Minibinder design against an ArnR1-like winged helix-turn-helix protein

The target is an ArnR1-like winged helix-turn-helix domain-containing protein from Methanomicrobia.

Target sequence, possibly one domain of the protein: MNTEGMPLWKGTLDIPPKIGDDTKKMKRGVSTRSRWEIIQDILDVIVTTENRAKKTRIMKMAYLDWKNFQRHFGFLIDSGFIVEIDDPSEGTVYGLTRRGKELRSKLKDLELVVSV

Starting minibinder sequence: HSRVIKKLLKLEEGSDANRRRLVRVVREFLDIIGKEALIELLREIASRNINESFIEVIDEAIEILEEDAEEQ

Every structure and every effect on binding described here comes from computation, not from experiment.

Round 1 makes the binder substitutions I32Q and I45A, and predicted binding deteriorates relative to the starting design. Ile32, in the binder's second helix, lies against the target's Phe81, Glu102, Leu103 and Lys106 and makes a backbone hydrogen bond to Arg99. Gln32 keeps that bond and adds one to Glu102, but gives up the packing. In the third helix, shortening Ile45 to alanine removes its contact with the target's Leu110. The new hydrogen bond probably cannot repay the lost nonpolar contact, although the cost cannot be divided between the substitutions.

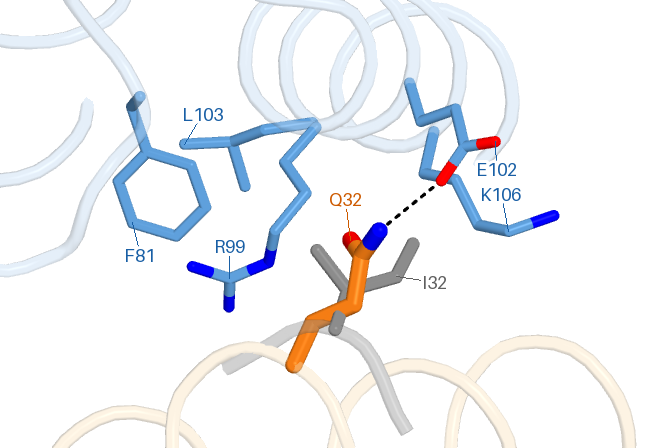
I32Q near the target's Phe81, Arg99, Glu102, Leu103 and Lys106, with the old side chain in gray, the new one in orange and target residues in blue. Here and below, any dashes link polar atoms that lie close in one sampled model; some don't hold up in repeat predictions, and the text doesn't count them.

In round 2, the model estimates that R48Y diminishes binding. Arg48 sits in the loop after the binder's third helix and forms a salt bridge with the target's Glu111. Tyr48 only grazes the target's Leu8, Ser34 and Glu37. A neutral ring cannot replace the charge pairing, and it seems to find no snug surface in exchange.

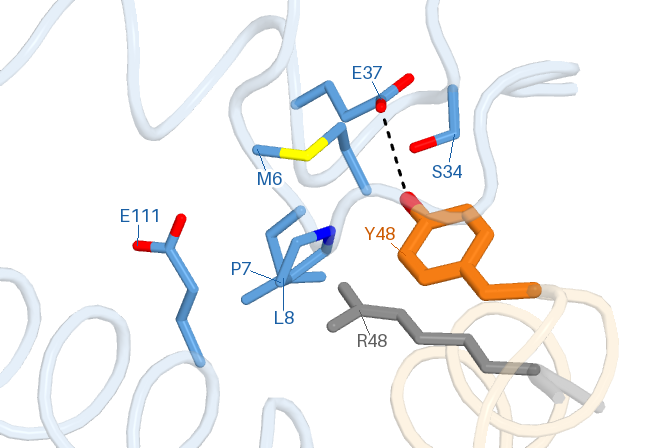
R48Y with nearby target residues, including Leu8, Ser34, Glu37 and Glu111.

Round 3 tries E28Y, which reads as a loss for predicted binding. Glu28, in the binder's second helix, rests against the target's Lys106 and forms a salt bridge with it. Tyr28 still touches Lys106 and also reaches the target's Glu102, with which it makes a hydrogen bond. However, the salt bridge is gone, and the binder's Ile32 loses its own contact with Lys106. One possibility is that the bulky ring disturbs how its neighbor sits on the target.

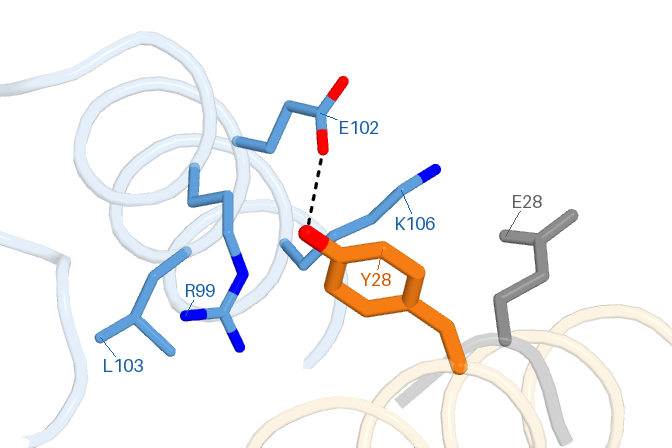
E28Y beside the target's Arg99, Glu102, Leu103 and Lys106.

For the round 4 variant, L22I with E40D, predicted affinity stays about level. Leu22, in the binder's second helix, touches the target's Val113 and Val114, whereas Ile22 makes no lasting contact. In the third helix, Asp40 preserves the salt bridge that Glu40 makes to the target's Arg35, lies against that residue and adds a hydrogen bond to Trp36. Elsewhere, the binder's Glu28 loses its salt bridge and its Leu41 loses contact with the target's Leu107. Both substitutions conserve side-chain character, and the gains and losses may cancel. Neither is kept.

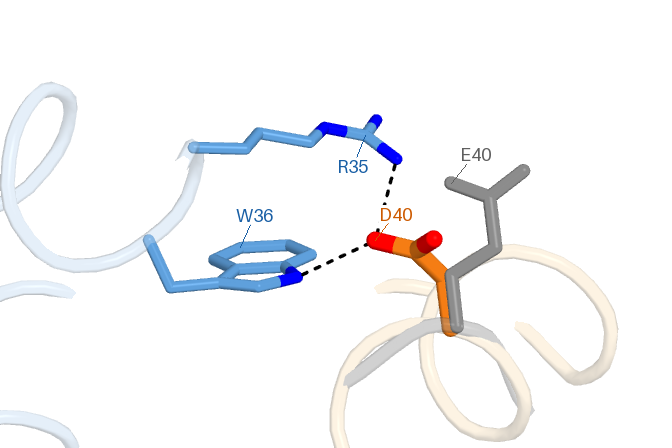
E40D next to the target's Arg35 and Trp36.

In round 5, the sequence containing L22D is predicted to bind the target far more loosely. Where Leu22 meets the target's Val113 and Val114, Asp22 just brushes Val113, and a new contact between the binder's Phe54 and Val113 does not make up for it. Isoleucine also loses the valine contacts in round 4 without such a drop, so the likelier problem is the charge. A carboxylate is costly to strip of water beside a hydrophobic patch, and it may also unsettle the binder's helix.

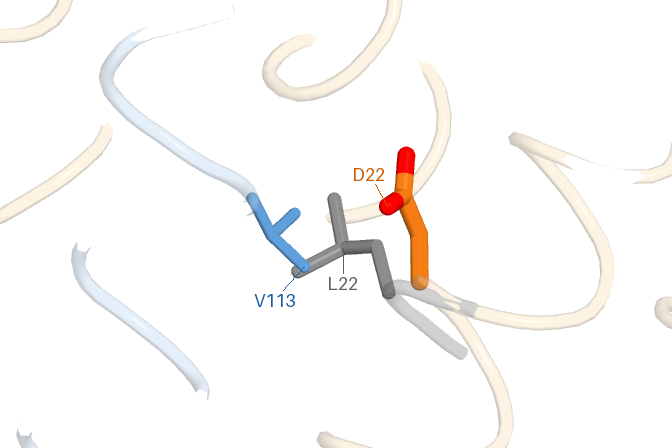
L22D near the target's Val113, with the old binder laid onto the new pose.

Round 6 combines E40Y and E44G, and predicted binding deteriorates sharply. Both positions lie in the binder's third helix, where Glu40 pairs with the target's Arg35 and Glu44 touches and hydrogen-bonds to Ser34. The model cannot place this variant on the target with confidence, so its contacts are unknown. Losing these polar anchors could be responsible, as could the tendency of glycine to loosen a helix, but neither substitution can be singled out.

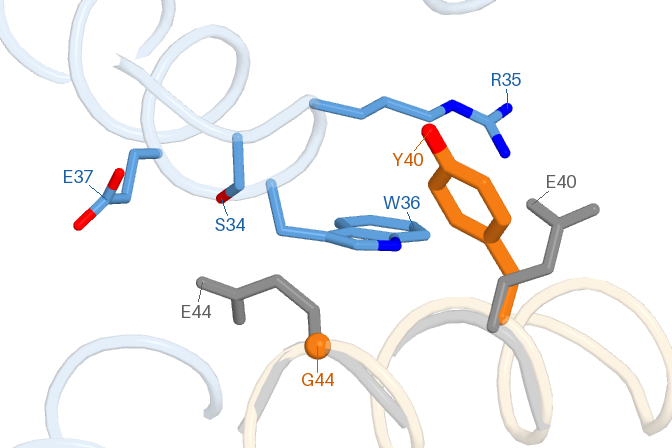
E40Y and E44G laid onto the earlier design's pose, near the target's Ser34, Arg35, Trp36 and Glu37.

In round 7, the model estimates that R48I weakens binding. The salt bridge from the binder's loop to the target's Glu111 disappears, and Ile48 finds no stable partner. The binder's Leu41 also loses contact with the target's Leu107. Its Glu44 is no longer close to the like-charged target residue Glu37, but any relief is evidently too small. As with tyrosine, an uncharged side chain appears to offer little here.

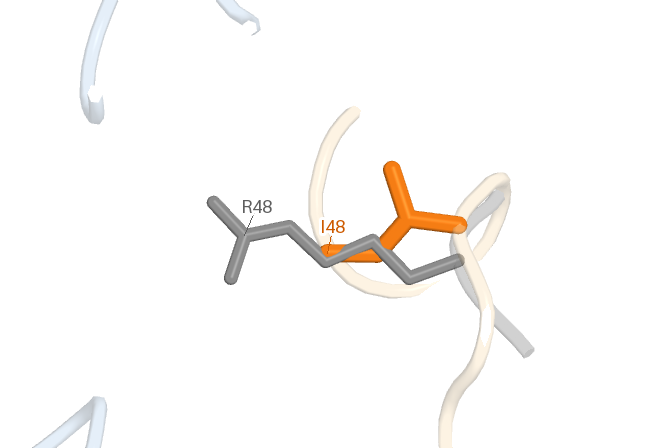
R48I with the old binder laid onto the new pose and no target residue close enough to be drawn.

Round 8 tries F54L, which looks like a non-event for predicted binding. Phe54, in the binder's fourth helix, covers Val114 and Val116 at the end of the target chain. Leu54 keeps only Val114. This suggests that a smaller hydrophobic side chain is enough and that the Val116 contact adds little. The substitution is not carried forward.

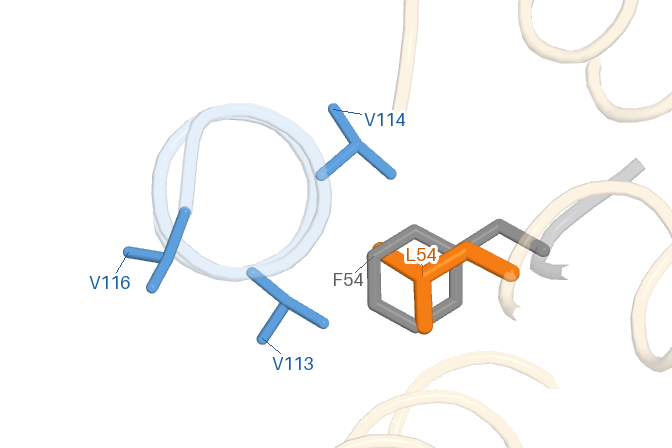
F54L beside the target's Val113, Val114 and Val116.

For the I50T variant in round 9, predicted affinity falls. Ile50, in the same binder loop as Arg48, leans on the target's Val114, and the smaller, more polar threonine does not hold that contact. The binder's Asn49 gains a hydrogen bond to the Val114 backbone and its Ile33 reaches the target's Phe81, yet these do not compensate. Nonpolar cover for Val114 seems to matter more.

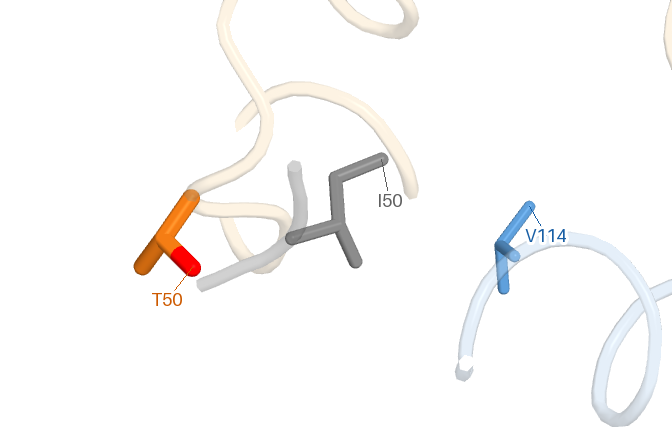
I50T next to the target's Val114.

In round 10, the sequence containing L41Y and E44W is expected to bind more loosely. In the binder's third helix, Tyr41 meets the same target residues as Leu41, namely Trp36, Leu107 and Leu110. Trp44 retains the hydrogen bond to the target's Ser34 and spreads over its Trp36, Glu37 and Gln40. The contacts alone do not explain the loss. Two large rings may crowd the interface, or the tyrosine hydroxyl may sit poorly among hydrophobic groups. The starting sequence remains the best design so far.

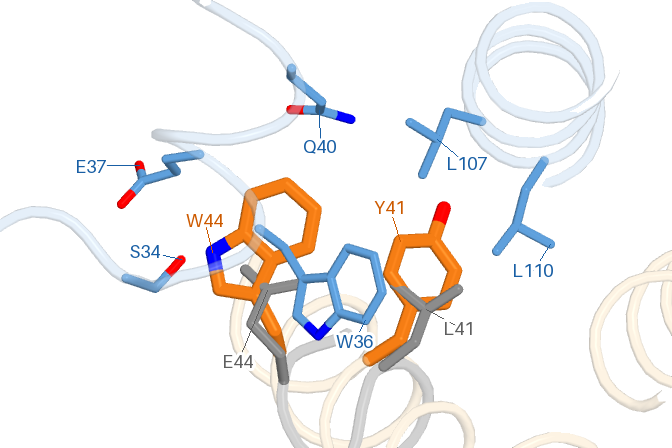
L41Y and E44W among the target's Ser34, Trp36, Glu37, Gln40, Leu107 and Leu110.

Round 11 pairs V25I with E28Q, and predicted binding improves. Both are in the binder's second helix. Val25 touches only the target's Leu110, while Ile25, one carbon larger, also reaches Asp109 and Val113. Gln28 stays against the target's Lys106 and trades the salt bridge for a hydrogen bond. The binder's Glu40 also gains a hydrogen bond to the target's Trp36. Fuller packing at position 25 is a plausible source of the gain, but neither substitution is tested alone. The result does suggest that position 28 can do without a charge, so the tyrosine of round 3 may suffer more from its shape. Both substitutions are carried forward.

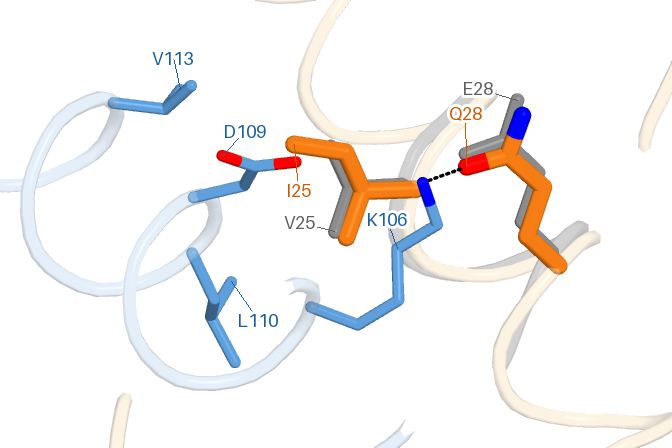
V25I and E28Q facing the target's Lys106, Asp109, Leu110 and Val113.

In round 12, the model estimates that R48H diminishes binding relative to this new best design so far. Here the binder's Arg48 makes only glancing contact with the target's Glu37, and His48 does the same. The binder's Glu40 loses its hydrogen bond to the target's Trp36. The contacts at position 48 do not account for the result, but histidine is shorter and mostly neutral, so it may forfeit a longer-range attraction to the target's acidic residues.

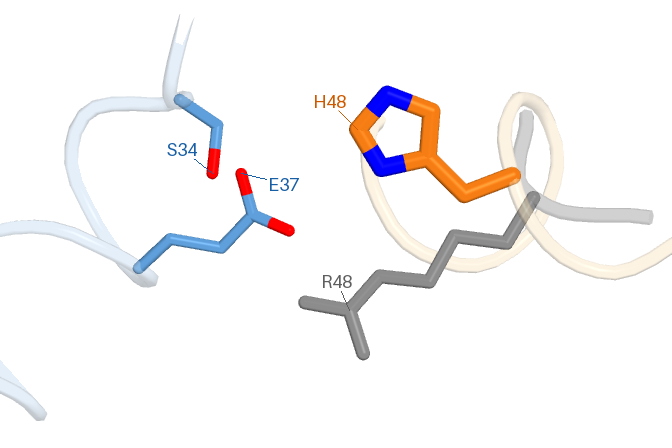
R48H near the target's Ser34 and Glu37.

Round 13 tries F29L, which comes out as a gain for predicted binding. Phe29, in the binder's second helix, lies against the target's Lys106, Leu107 and Leu110, and Leu29 keeps only Lys106. Meanwhile, the binder's Ile33 gains contact with the target's Leu103, and its Glu40 settles against Trp36. Removing the rigid ring may let the surrounding side chains fit more closely, a benefit that would be missed by looking at position 29 alone. F29L joins V25I and E28Q in the best design so far.

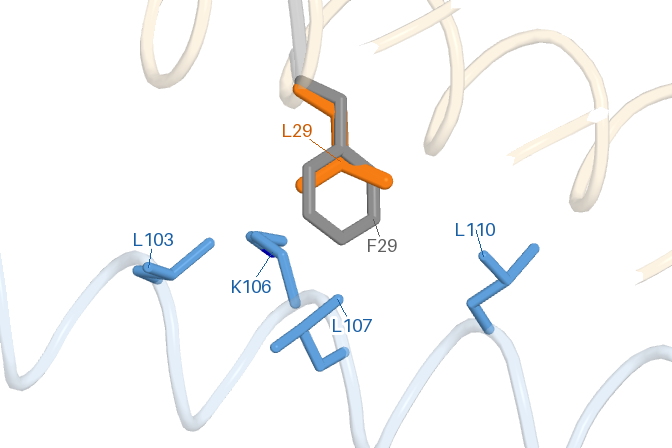
F29L by the target's Leu103, Lys106, Leu107 and Leu110, with the old binder laid onto the new pose.

For the round 14 variant, N18K with L42F, predicted affinity falls. Asn18, in the binder's second helix, skims the target's Val113 and Val116, and Lys18 skims only Val113. Leu42, in the third helix, has no regular target partner, but Phe42 reaches the target's Leu110. Other contacts shift too. The binder's Glu44 and Asn51 gain hydrogen bonds to the target backbone at Trp36 and Val114, respectively, while its Leu22 loses Val114. The larger ring may be reaching the target at the expense of the existing fit.

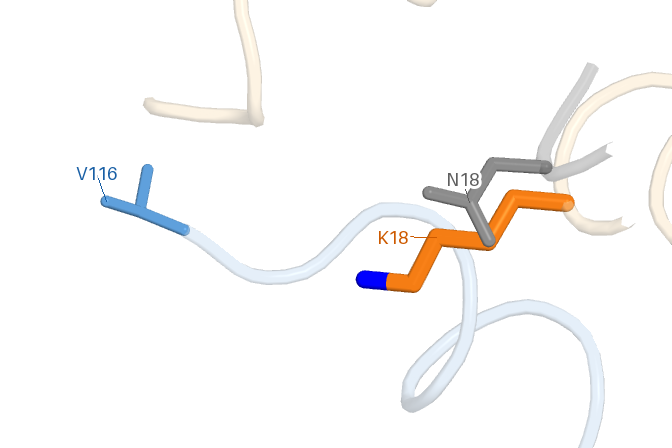
N18K near the target's Val116, in the variant that also carries L42F.

In round 15, the sequence containing N18K alone is predicted to bind about as tightly as the best design so far. Lys18 again makes only a fleeting contact with the target's Val113, and the binder's Arg48 picks up a salt bridge to the target's Glu111. Position 18 appears peripheral, which points to L42F, alone or in combination, as the cause of the round 14 loss. N18K is not kept.

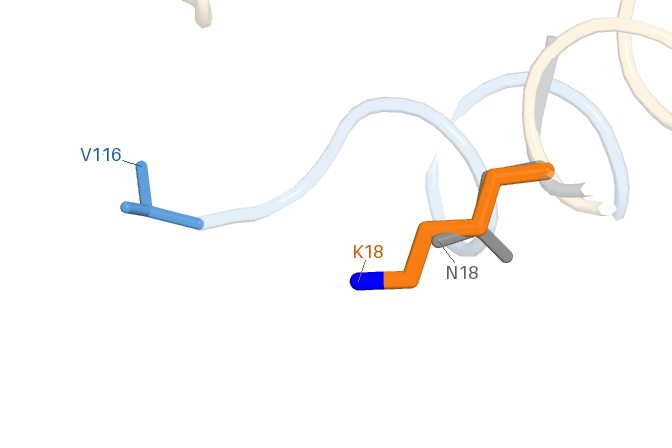
N18K as a single substitution, near the target's Val116.

Round 16 combines E40P and R48E, and predicted binding deteriorates. The binder's Glu40 has a salt bridge to the target's Arg35, plus a hydrogen bond and packing with Trp36. Pro40 keeps none of these and may distort the third helix. Arg48, which in the best design so far pairs with the target's Glu37, becomes a glutamate facing a like charge. The binder's Ala37 and Leu41 also lose contact with the target's Trp36 and Leu107, respectively. Either substitution could explain the decline.

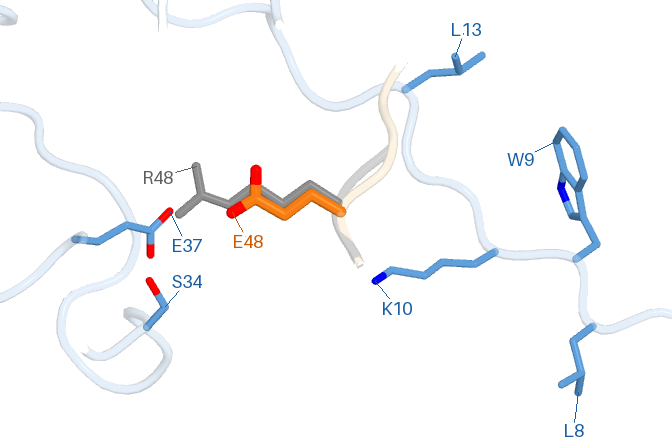
R48E with surrounding target residues, including Leu8, Lys10, Ser34 and Glu37.

In round 17, the model estimates that N49R leaves binding essentially unchanged. Neither asparagine nor arginine at this binder loop position holds on to the target, although the neighboring Arg48 gains a salt bridge to the target's Glu111. An extra positive charge seems to bring little without a partner of its own, and the substitution is not kept.

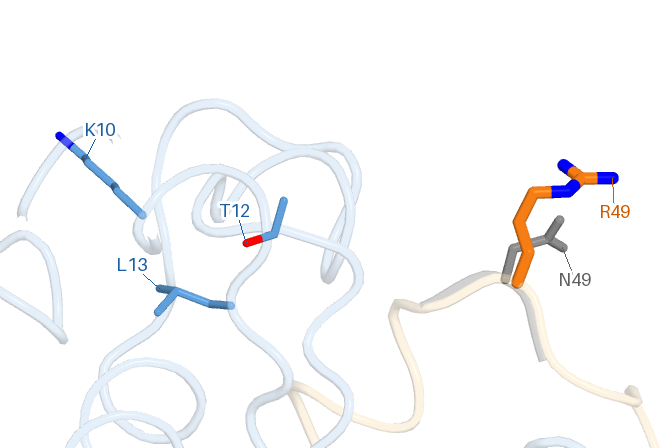
N49R near the target's Lys10, Thr12 and Leu13.

The best design overall carries V25I, E28Q and F29L. It is predicted to bind far better than the starting design, and its interface is modelled with confidence.

Final sequence: HSRVIKKLLKLEEGSDANRRRLVRIVRQLLDIIGKEALIELLREIASRNINESFIEVIDEAIEILEEDAEEQ

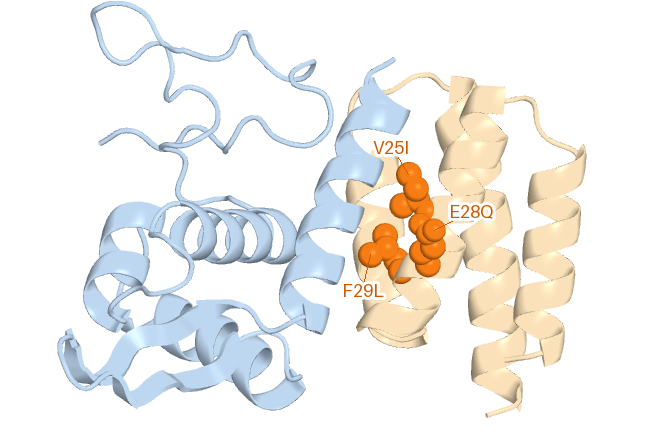
The final complex, with the target in pale blue, the binder in pale orange and the side chains that differ from the start as orange spheres.

Against this target, the predictions favor medium-sized aliphatic side chains along the surface formed by its Trp36, Leu103, Leu107, Leu110, Val113 and Val114. On the binder, that means Leu22, Ile25, Ile32, Ile33, Leu41, Ile45 and Ile50, with leucine preferred to phenylalanine at position 29 and either acceptable at 54. Around this core, they favor glutamine at binder position 28 (tested together with Ile25) for the target's Lys106, an acidic residue at 40 for Arg35 and Trp36, Glu44 for Ser34, and arginine at 48 within reach of Glu37 or Glu111. Binder positions 18 and 49 appear tolerant.

The predictions argue against a negative charge at binder position 22, polar replacements for Ile32 or Ile50, and every tested replacement of Arg48. They also disfavor variants that put glycine or proline into the third helix or new aromatic rings at positions 28, 40, 41, 42 or 44, although most of those are seen only in pairs of substitutions. Throughout, a close fit appears to count for more than a side chain that simply touches more of the target.